The target was a bacterial DUF1330 domain-containing protein.

Target sequence: MINIISDRNPISSLEADMAAYVIGAIQSVNDPTAFSEYQNLALPTLAKYCGTVVIGSTKIEVADGNWSPTGMVVVEFETMAKAKEWYNSPDYNPLVLRRTASADSGVIFVDGD

Starting nanobody (VHH), numbered sequentially: QLQLQESGPGLVKPSETLSLTCTVSGGSVLNLFAYYGWIRQPPGKGLEWIGHINFLGKTDYEPSLENRVTISVDTSKNQFSLKLSSVTAADTAVYYCAREDTATGEYHRGQGTLVTVSS

Folding the sequences together gives this model.
Amino acid sequence: MINIISDRNPISSLEADMAAYVIGAIQSVNDPTAFSEYQNLALPTLAKYCGTVVIGSTKIEVADGNWSPTGMVVVEFETMAKAKEWYNSPDYNPLVLRRTASADSGVIFVDGD
Amino acid sequence: QLQLQESGPGLVKPSETLSLTCTVSGGSVLNLFAYYGWIRQPPGKGLEWIGHINFLGKTDYEPSLENRVTISVDTSKNQFSLKLSSVTAADTAVYYCAREDTATGEYHRGQGTLVTVSS
């Protein structure tokens, strides 16, 4: 039973759970050794900003679209602000060049609302 | 210079649990696309895959062993482990730990450790 007018505001009951995501797509790894070194340096930087890897997989099947990622990473943060704070931090940001030099890759931020 | 080294008892009694640890050095188990696994070679036979785990704790086991196998990872100690319960003489083998990075194709295997199941 849902009574939107008399008992509760359903929209206000959804205000809690505002996660944000950093999604990395890897098209190809050009320098495997350097990419492994990047990961060893980058992954420890997440905890300080409460980032949690929720997906890391090379088991990718492209259903459609003009793209062909071979690896995907999803990192969850409490908020978009925290995700951007991590990305721009002195801990992580210097490592971006290591990633882009070793792998054809990209990173986006996704607000989970 | 990533290296893997197995450790644990070389002699285990029938019906007990075989327990091995793999220590990773020269690198971190904290890797997005790496799998950490165990394989074994019984005397006079080929290599047998036991199972693997990723750093998020997701496991996949050989179906014939899955009711007796537990693989775990401890990222704080840079280790992963194998427990094989209810062992019999058929579990006597050289046990190897291994790491595969599926994004890069890198593969590393330990030197192996003989585990003998005997009264």

All structures and outcomes described here were computed, and none rests on a binding measurement.

## Mutant 1: position 33

F to D at position 33, in the binder's CDR1, came out behind the starting design in the prediction. The phenylalanine had contacted target I26, F35, G56 to T58 and G71 to V73, whereas aspartate only hydrogen-bonded to target Q39. Binder L32 also lost packing, although binder N31 gained hydrogen bonds to target S36. A small, charged side chain probably suited this largely nonpolar patch poorly. The start remained the incumbent.

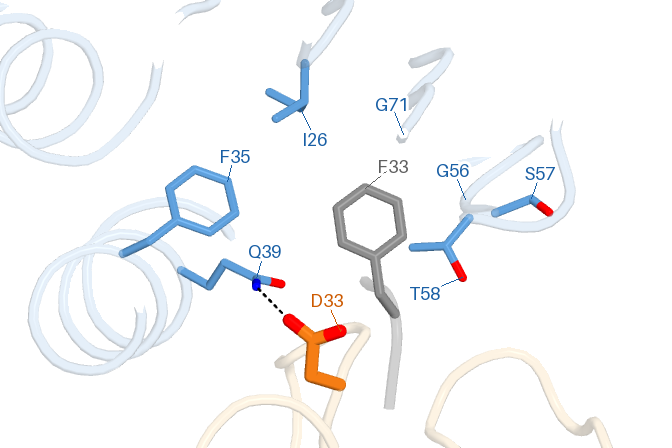
F to D at position 33, with the old side chain gray, the new one orange and target residues, including I26, F35 and Q39, blue. These views use one predicted model apiece and draw its polar contacts as dashes; the discussion ignores those that don't recur across predictions.

## Mutant 2: position 104

T to V at position 104, in CDR3, was predicted to be beneficial and was carried forward. Threonine had rested against target P32, and valine reached target V29 as well. Exchanging a hydroxyl for a methyl group likely matched these nonpolar neighbors better.

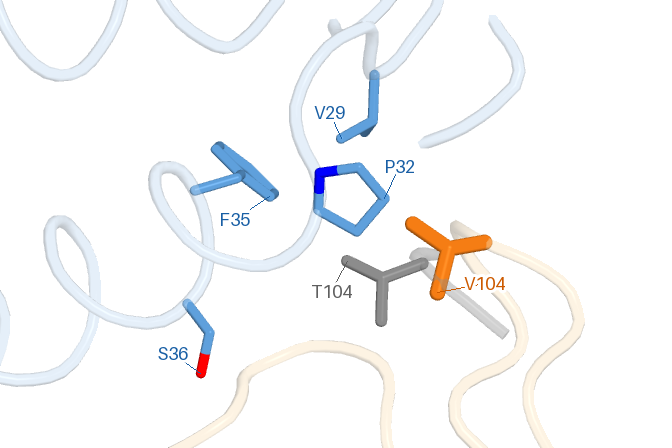
T to V at position 104, beside target V29 and P32.

## Mutant 3: position 100

E to D at position 100, in CDR3, was predicted to be neutral and was not retained. Neither acidic side chain made lasting contact with the target.

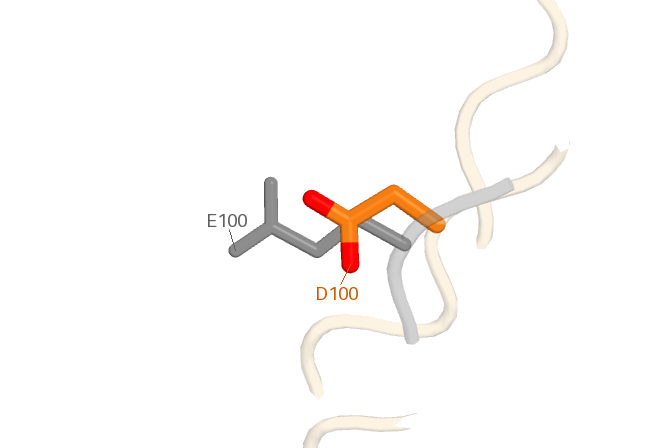
E to D at position 100, with no target residue near enough to draw.

## Mutant 4: positions 32 and 33

L to N at position 32, with F to W at position 33, came out far behind the incumbent. The original CDR1 pair had covered much of the site, including target I26, L43, V53 and V73, but the mutant could not be placed reliably. Added polarity, added bulk or both could have been responsible.

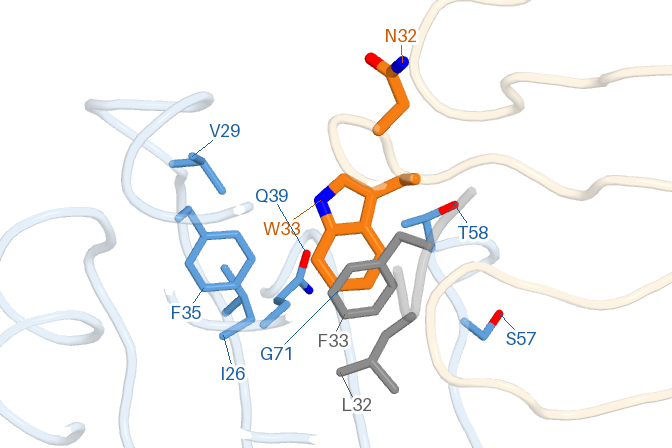
L to N at position 32 and F to W at position 33, near target I26, F35 and Q39.

## Mutant 5: position 103

A to L at position 103, in CDR3, came out ahead and gave a new incumbent. Alanine had only grazed target V29 and T58, while leucine packed against both and against target I26, F35 and T70. The longer hydrocarbon side chain appeared to fill unused space, although binder F33 gave up its contact with target F35.

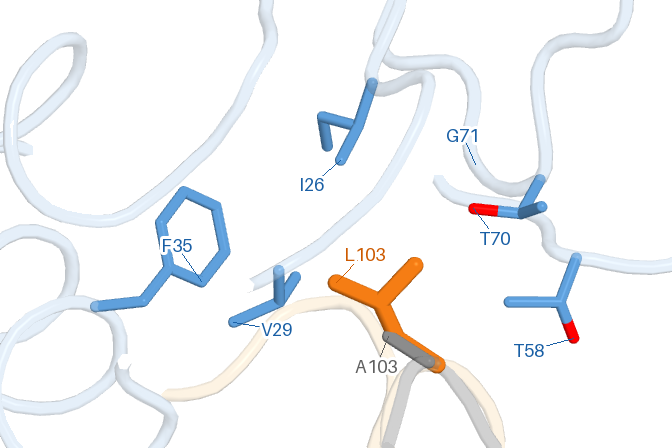
A to L at position 103, among target I26, V29, F35, T58 and T70.

## Mutant 6: position 31

N to T at position 31, in CDR1, was predicted to be deleterious. Both residues lay at the fringe of the interface, near target Q39 and L43, and binder F55 even gained contact with target V53. The contacts did not explain the decline.

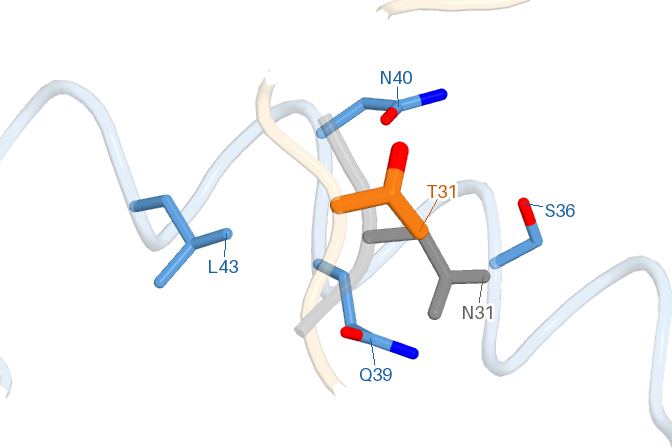
N to T at position 31, near target S36, Q39, N40 and L43.

## Mutant 7: positions 30 and 102

Combining L to Y at position 30 with T to N at position 102 put the mutant behind the incumbent. In CDR1, tyrosine kept contact with target P44 and added target L43. In CDR3, asparagine still touched target T58 but lacked threonine's hydrogen bond to it. That loss was a plausible cause, though neither substitution was tested alone.

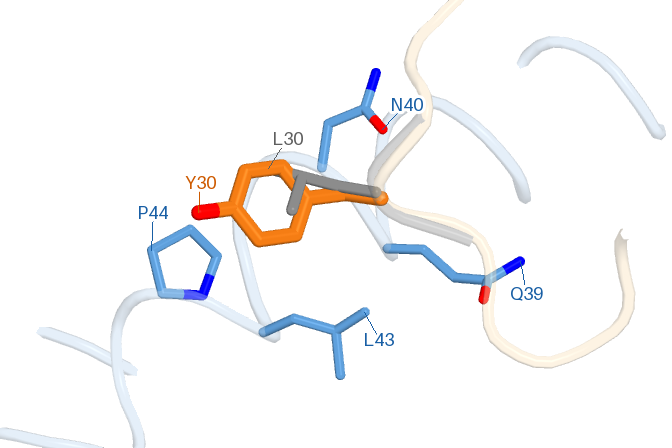
L to Y at position 30, beside target L43 and P44.

## Mutant 8: positions 56 and 106

L to Y at position 56 and E to M at position 106 were jointly predicted to be beneficial, and both entered the incumbent. In CDR2, leucine had reached only target V53. Tyrosine lay along the target strand from V53 to I55 and hydrogen-bonded to the backbone of target G56. Binder L32 also gained packing against target Q39. In CDR3, residue 106 merely brushed target P32 before and after.

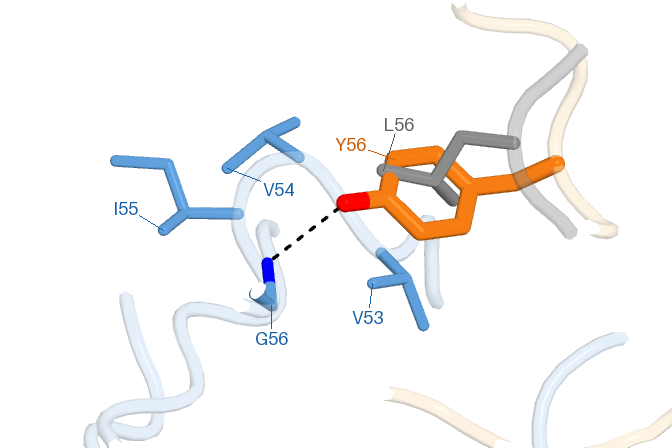
L to Y at position 56, along target V53 to G56.

## Mutant 9: position 56

The reversion Y to L at position 56 came out behind in the prediction. Contact at this position shrank to target V53 alone, and the backbone hydrogen bond disappeared. Because binder M106 stayed in place, this isolated a contribution from the tyrosine.

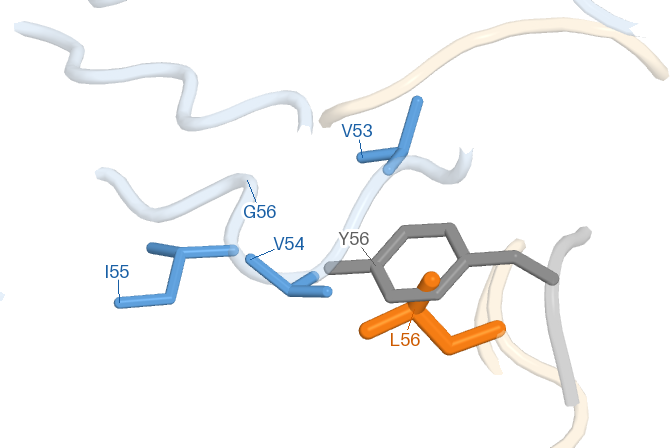
Y to L at position 56, along target V53 to G56.

## Mutant 10: position 106

The other reversion, M to E at position 106, came out about level with the incumbent, which kept methionine. Either residue scarcely reached target P32, and binder Y56 lost packing against target V54 and I55 without evident cost. Together, the reversions assigned the gain in mutant 8 to the tyrosine.

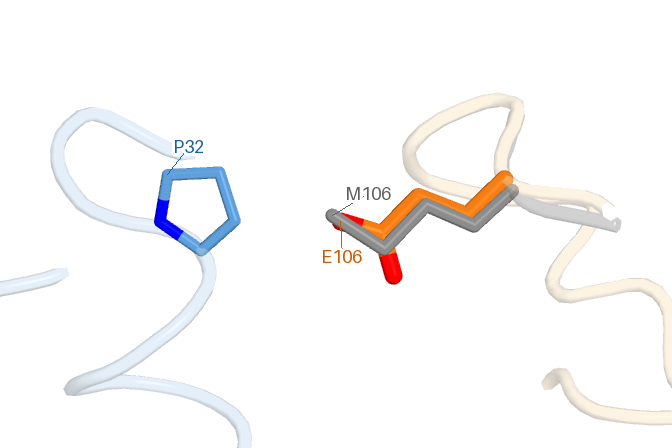
M to E at position 106, near target P32.

## Mutant 11: position 56

Y to S at position 56 was predicted to be strongly deleterious. Serine kept none of tyrosine's contacts, and binder F33 lost contact with target G71 and M72. A hydroxyl apparently helped here only with a ring to carry it to the strand.

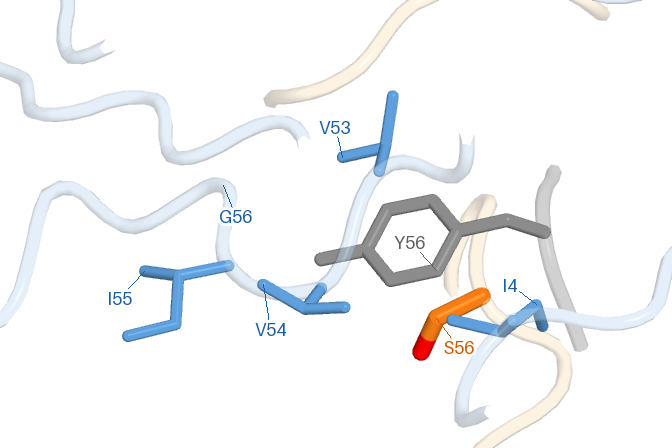
Y to S at position 56, near target I4 and V53 to G56.

## Mutant 12: position 33

With F to N at position 33, the mutant fell far behind, and no dependable arrangement of the complex emerged. A small polar amide presumably could not replace the ring against target I26, M72 and V73.

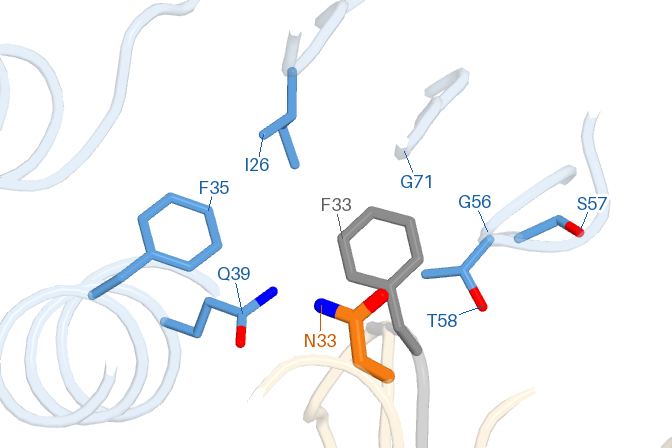
F to N at position 33, near target I26, G56, T58 and G71.

## Mutant 13: positions 56 and 104

Y to F at position 56, paired with V to F at position 104, came out far behind. Binder F56 still lay along the strand but could not hydrogen-bond to target G56. Binder F104 added contact with target F35, while CDR1 lost packing against target P44 and G71. The missing hydroxyl and the bulkier CDR3 may both have contributed.

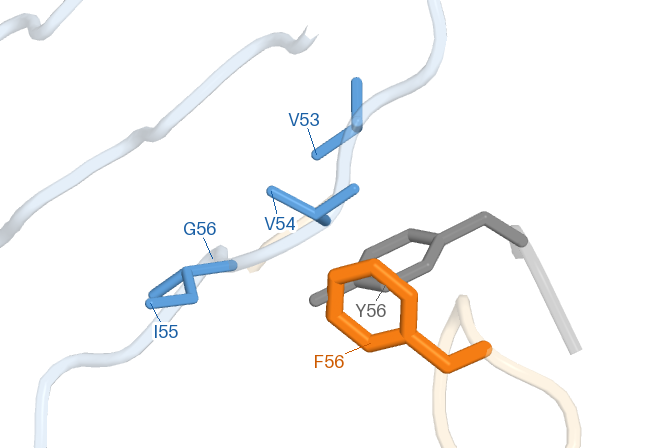
Y to F at position 56, along target V53 to G56.

## Mutant 14: positions 31 and 32

N to R at position 31, with L to R at position 32, was predicted to be strongly deleterious. Binder L32 had made a backbone hydrogen bond to target Q39 and packed against target L43, V53 and V73, whereas the mutant's placement was uncertain. Adjacent long, charged side chains were probably hard to accommodate near this hydrophobic surface.

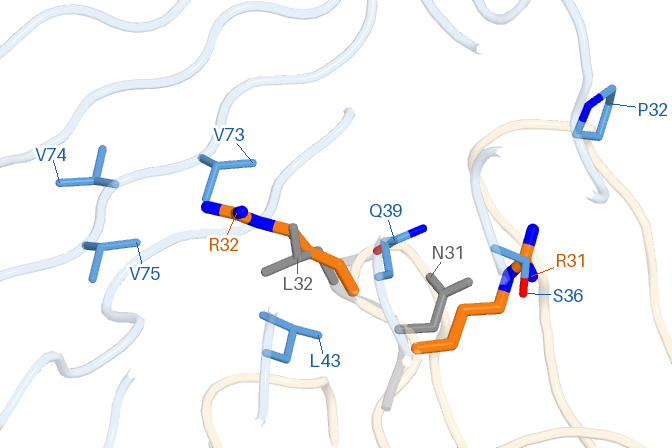
N to R at position 31 and L to R at position 32, overlaid on the incumbent's pose near target Q39, L43 and V73.

## Mutant 15: positions 30 and 32

L to Y at both positions 30 and 32 was predicted to be neutral, and the incumbent stood. Binder Y32 reproduced the leucine's contacts, including the backbone hydrogen bond to target Q39, and binder Y30 added target L43. Reduced packing by binder Y56 and L103 may have offset any gain.

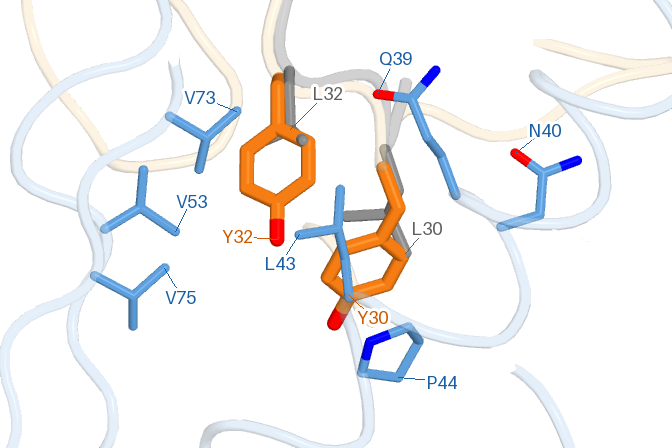
L to Y at positions 30 and 32, near target Q39, L43, P44, V53 and V73.

## Mutant 16: position 56

On its own, Y to F at position 56 came out behind. The ring still met target V53, I55 and G56, but the hydrogen bond was gone and binder L30 and F33 lost contacts. This supported a role for the hydroxyl and suggested that phenylalanine at position 104 had deepened the loss in mutant 13.

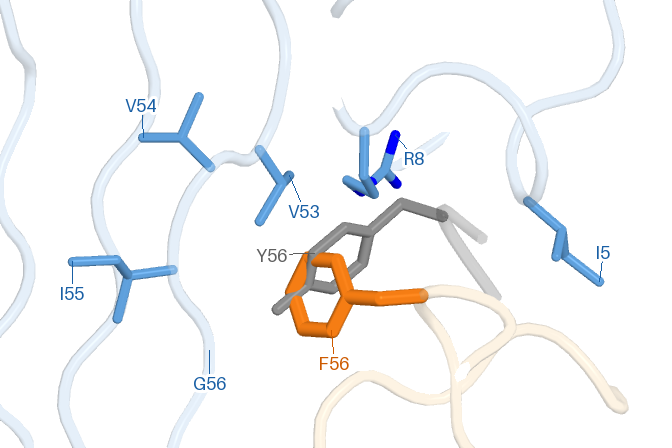
Y to F at position 56, near target I5, R8 and V53 to G56.

## Mutant 17: position 30

L to R at position 30 was predicted to be deleterious. Arginine kept contact with target P44, and both it and binder S28 gained hydrogen bonds to target N40. Binder L32 and Y56 lost some packing, but the same losses had been tolerated in mutant 10, leaving the cause unclear.

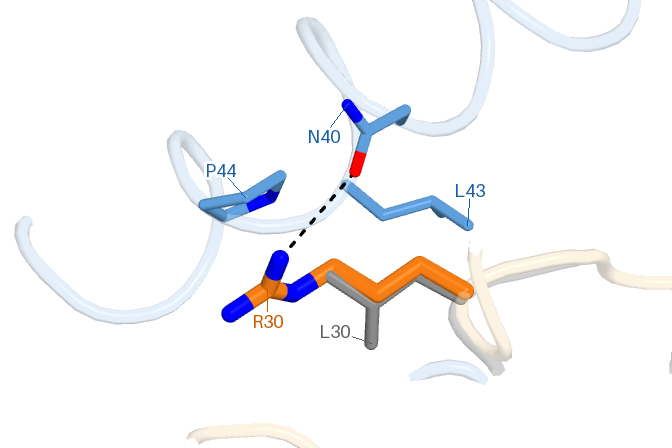
L to R at position 30, beside target N40, L43 and P44.

## Mutant 18: position 33

F to L at position 33 left the mutant far behind in the prediction, without a reliably modelled complex. Hydrophobicity alone seemed insufficient, and the ring's size and flatness probably mattered against target G56 to T58 and G71 to V73.

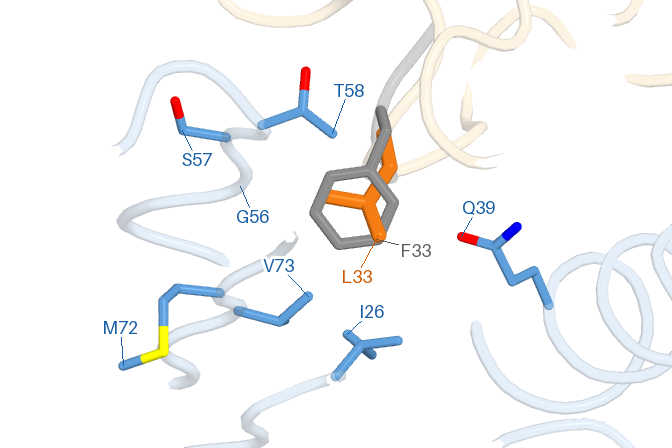
F to L at position 33, among target I26, G56, M72 and V73.

## Mutant 19: positions 55 and 103

F to D at position 55, with L to I at position 103, came out far behind. In CDR2, phenylalanine had covered target L43 and V53, whereas aspartate only skimmed L43. Isoleucine kept leucine's contacts except that with target F35. Placing a charge beside nonpolar residues seemed the likelier cause, but the effects were not separated.

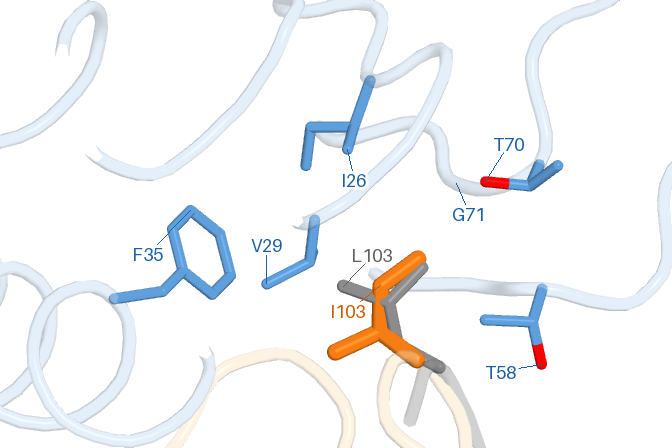
L to I at position 103, among target I26, V29, F35, T58 and T70.

## Final design and target preferences

The best design overall was mutant 8: QLQLQESGPGLVKPSETLSLTCTVSGGSVLNLFAYYGWIRQPPGKGLEWIGHINFYGKTDYEPSLENRVTISVDTSKNQFSLKLSSVTAADTAVYYCAREDTLVGMYHRGQGTLVTVSS

It carried L to Y at position 56, A to L at position 103, T to V at position 104 and E to M at position 106. It came out far ahead of the start in the prediction, with moderate confidence in the modelled interface.

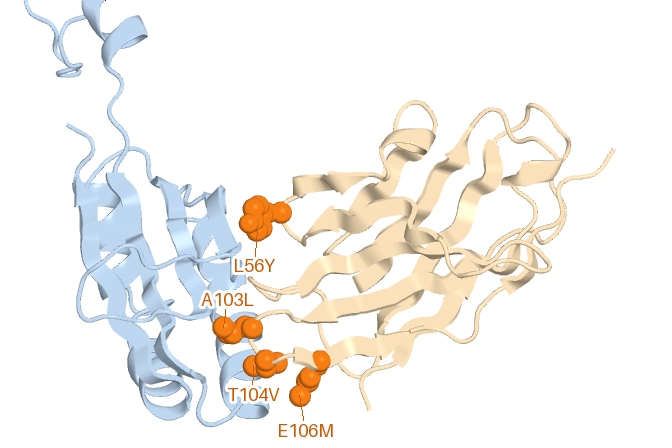
The final complex, with the target pale blue, the binder pale orange and side chains differing from the start as orange spheres.

The predictions favored a largely hydrophobic binding face spanning all three CDRs. Its mainstays were phenylalanine at position 33, tyrosine at 56 with its hydrogen bond to the backbone of target G56, and leucine at 103 and valine at 104 around target V29. Combined substitutions suggested, less firmly, leucine or tyrosine at binder position 32, phenylalanine at 55 and a hydrogen-bonding threonine at 102. Positions 100 and 106 were indifferent to the exchanges tried.

The predictions disfavored smaller or polar residues at binder position 33, loss of either the ring or the hydroxyl at 56, arginine at 30 and threonine at 31. On evidence from double mutants alone, they also argued against asparagine or arginine at 32, aspartate at 55 and a bulky ring at 104.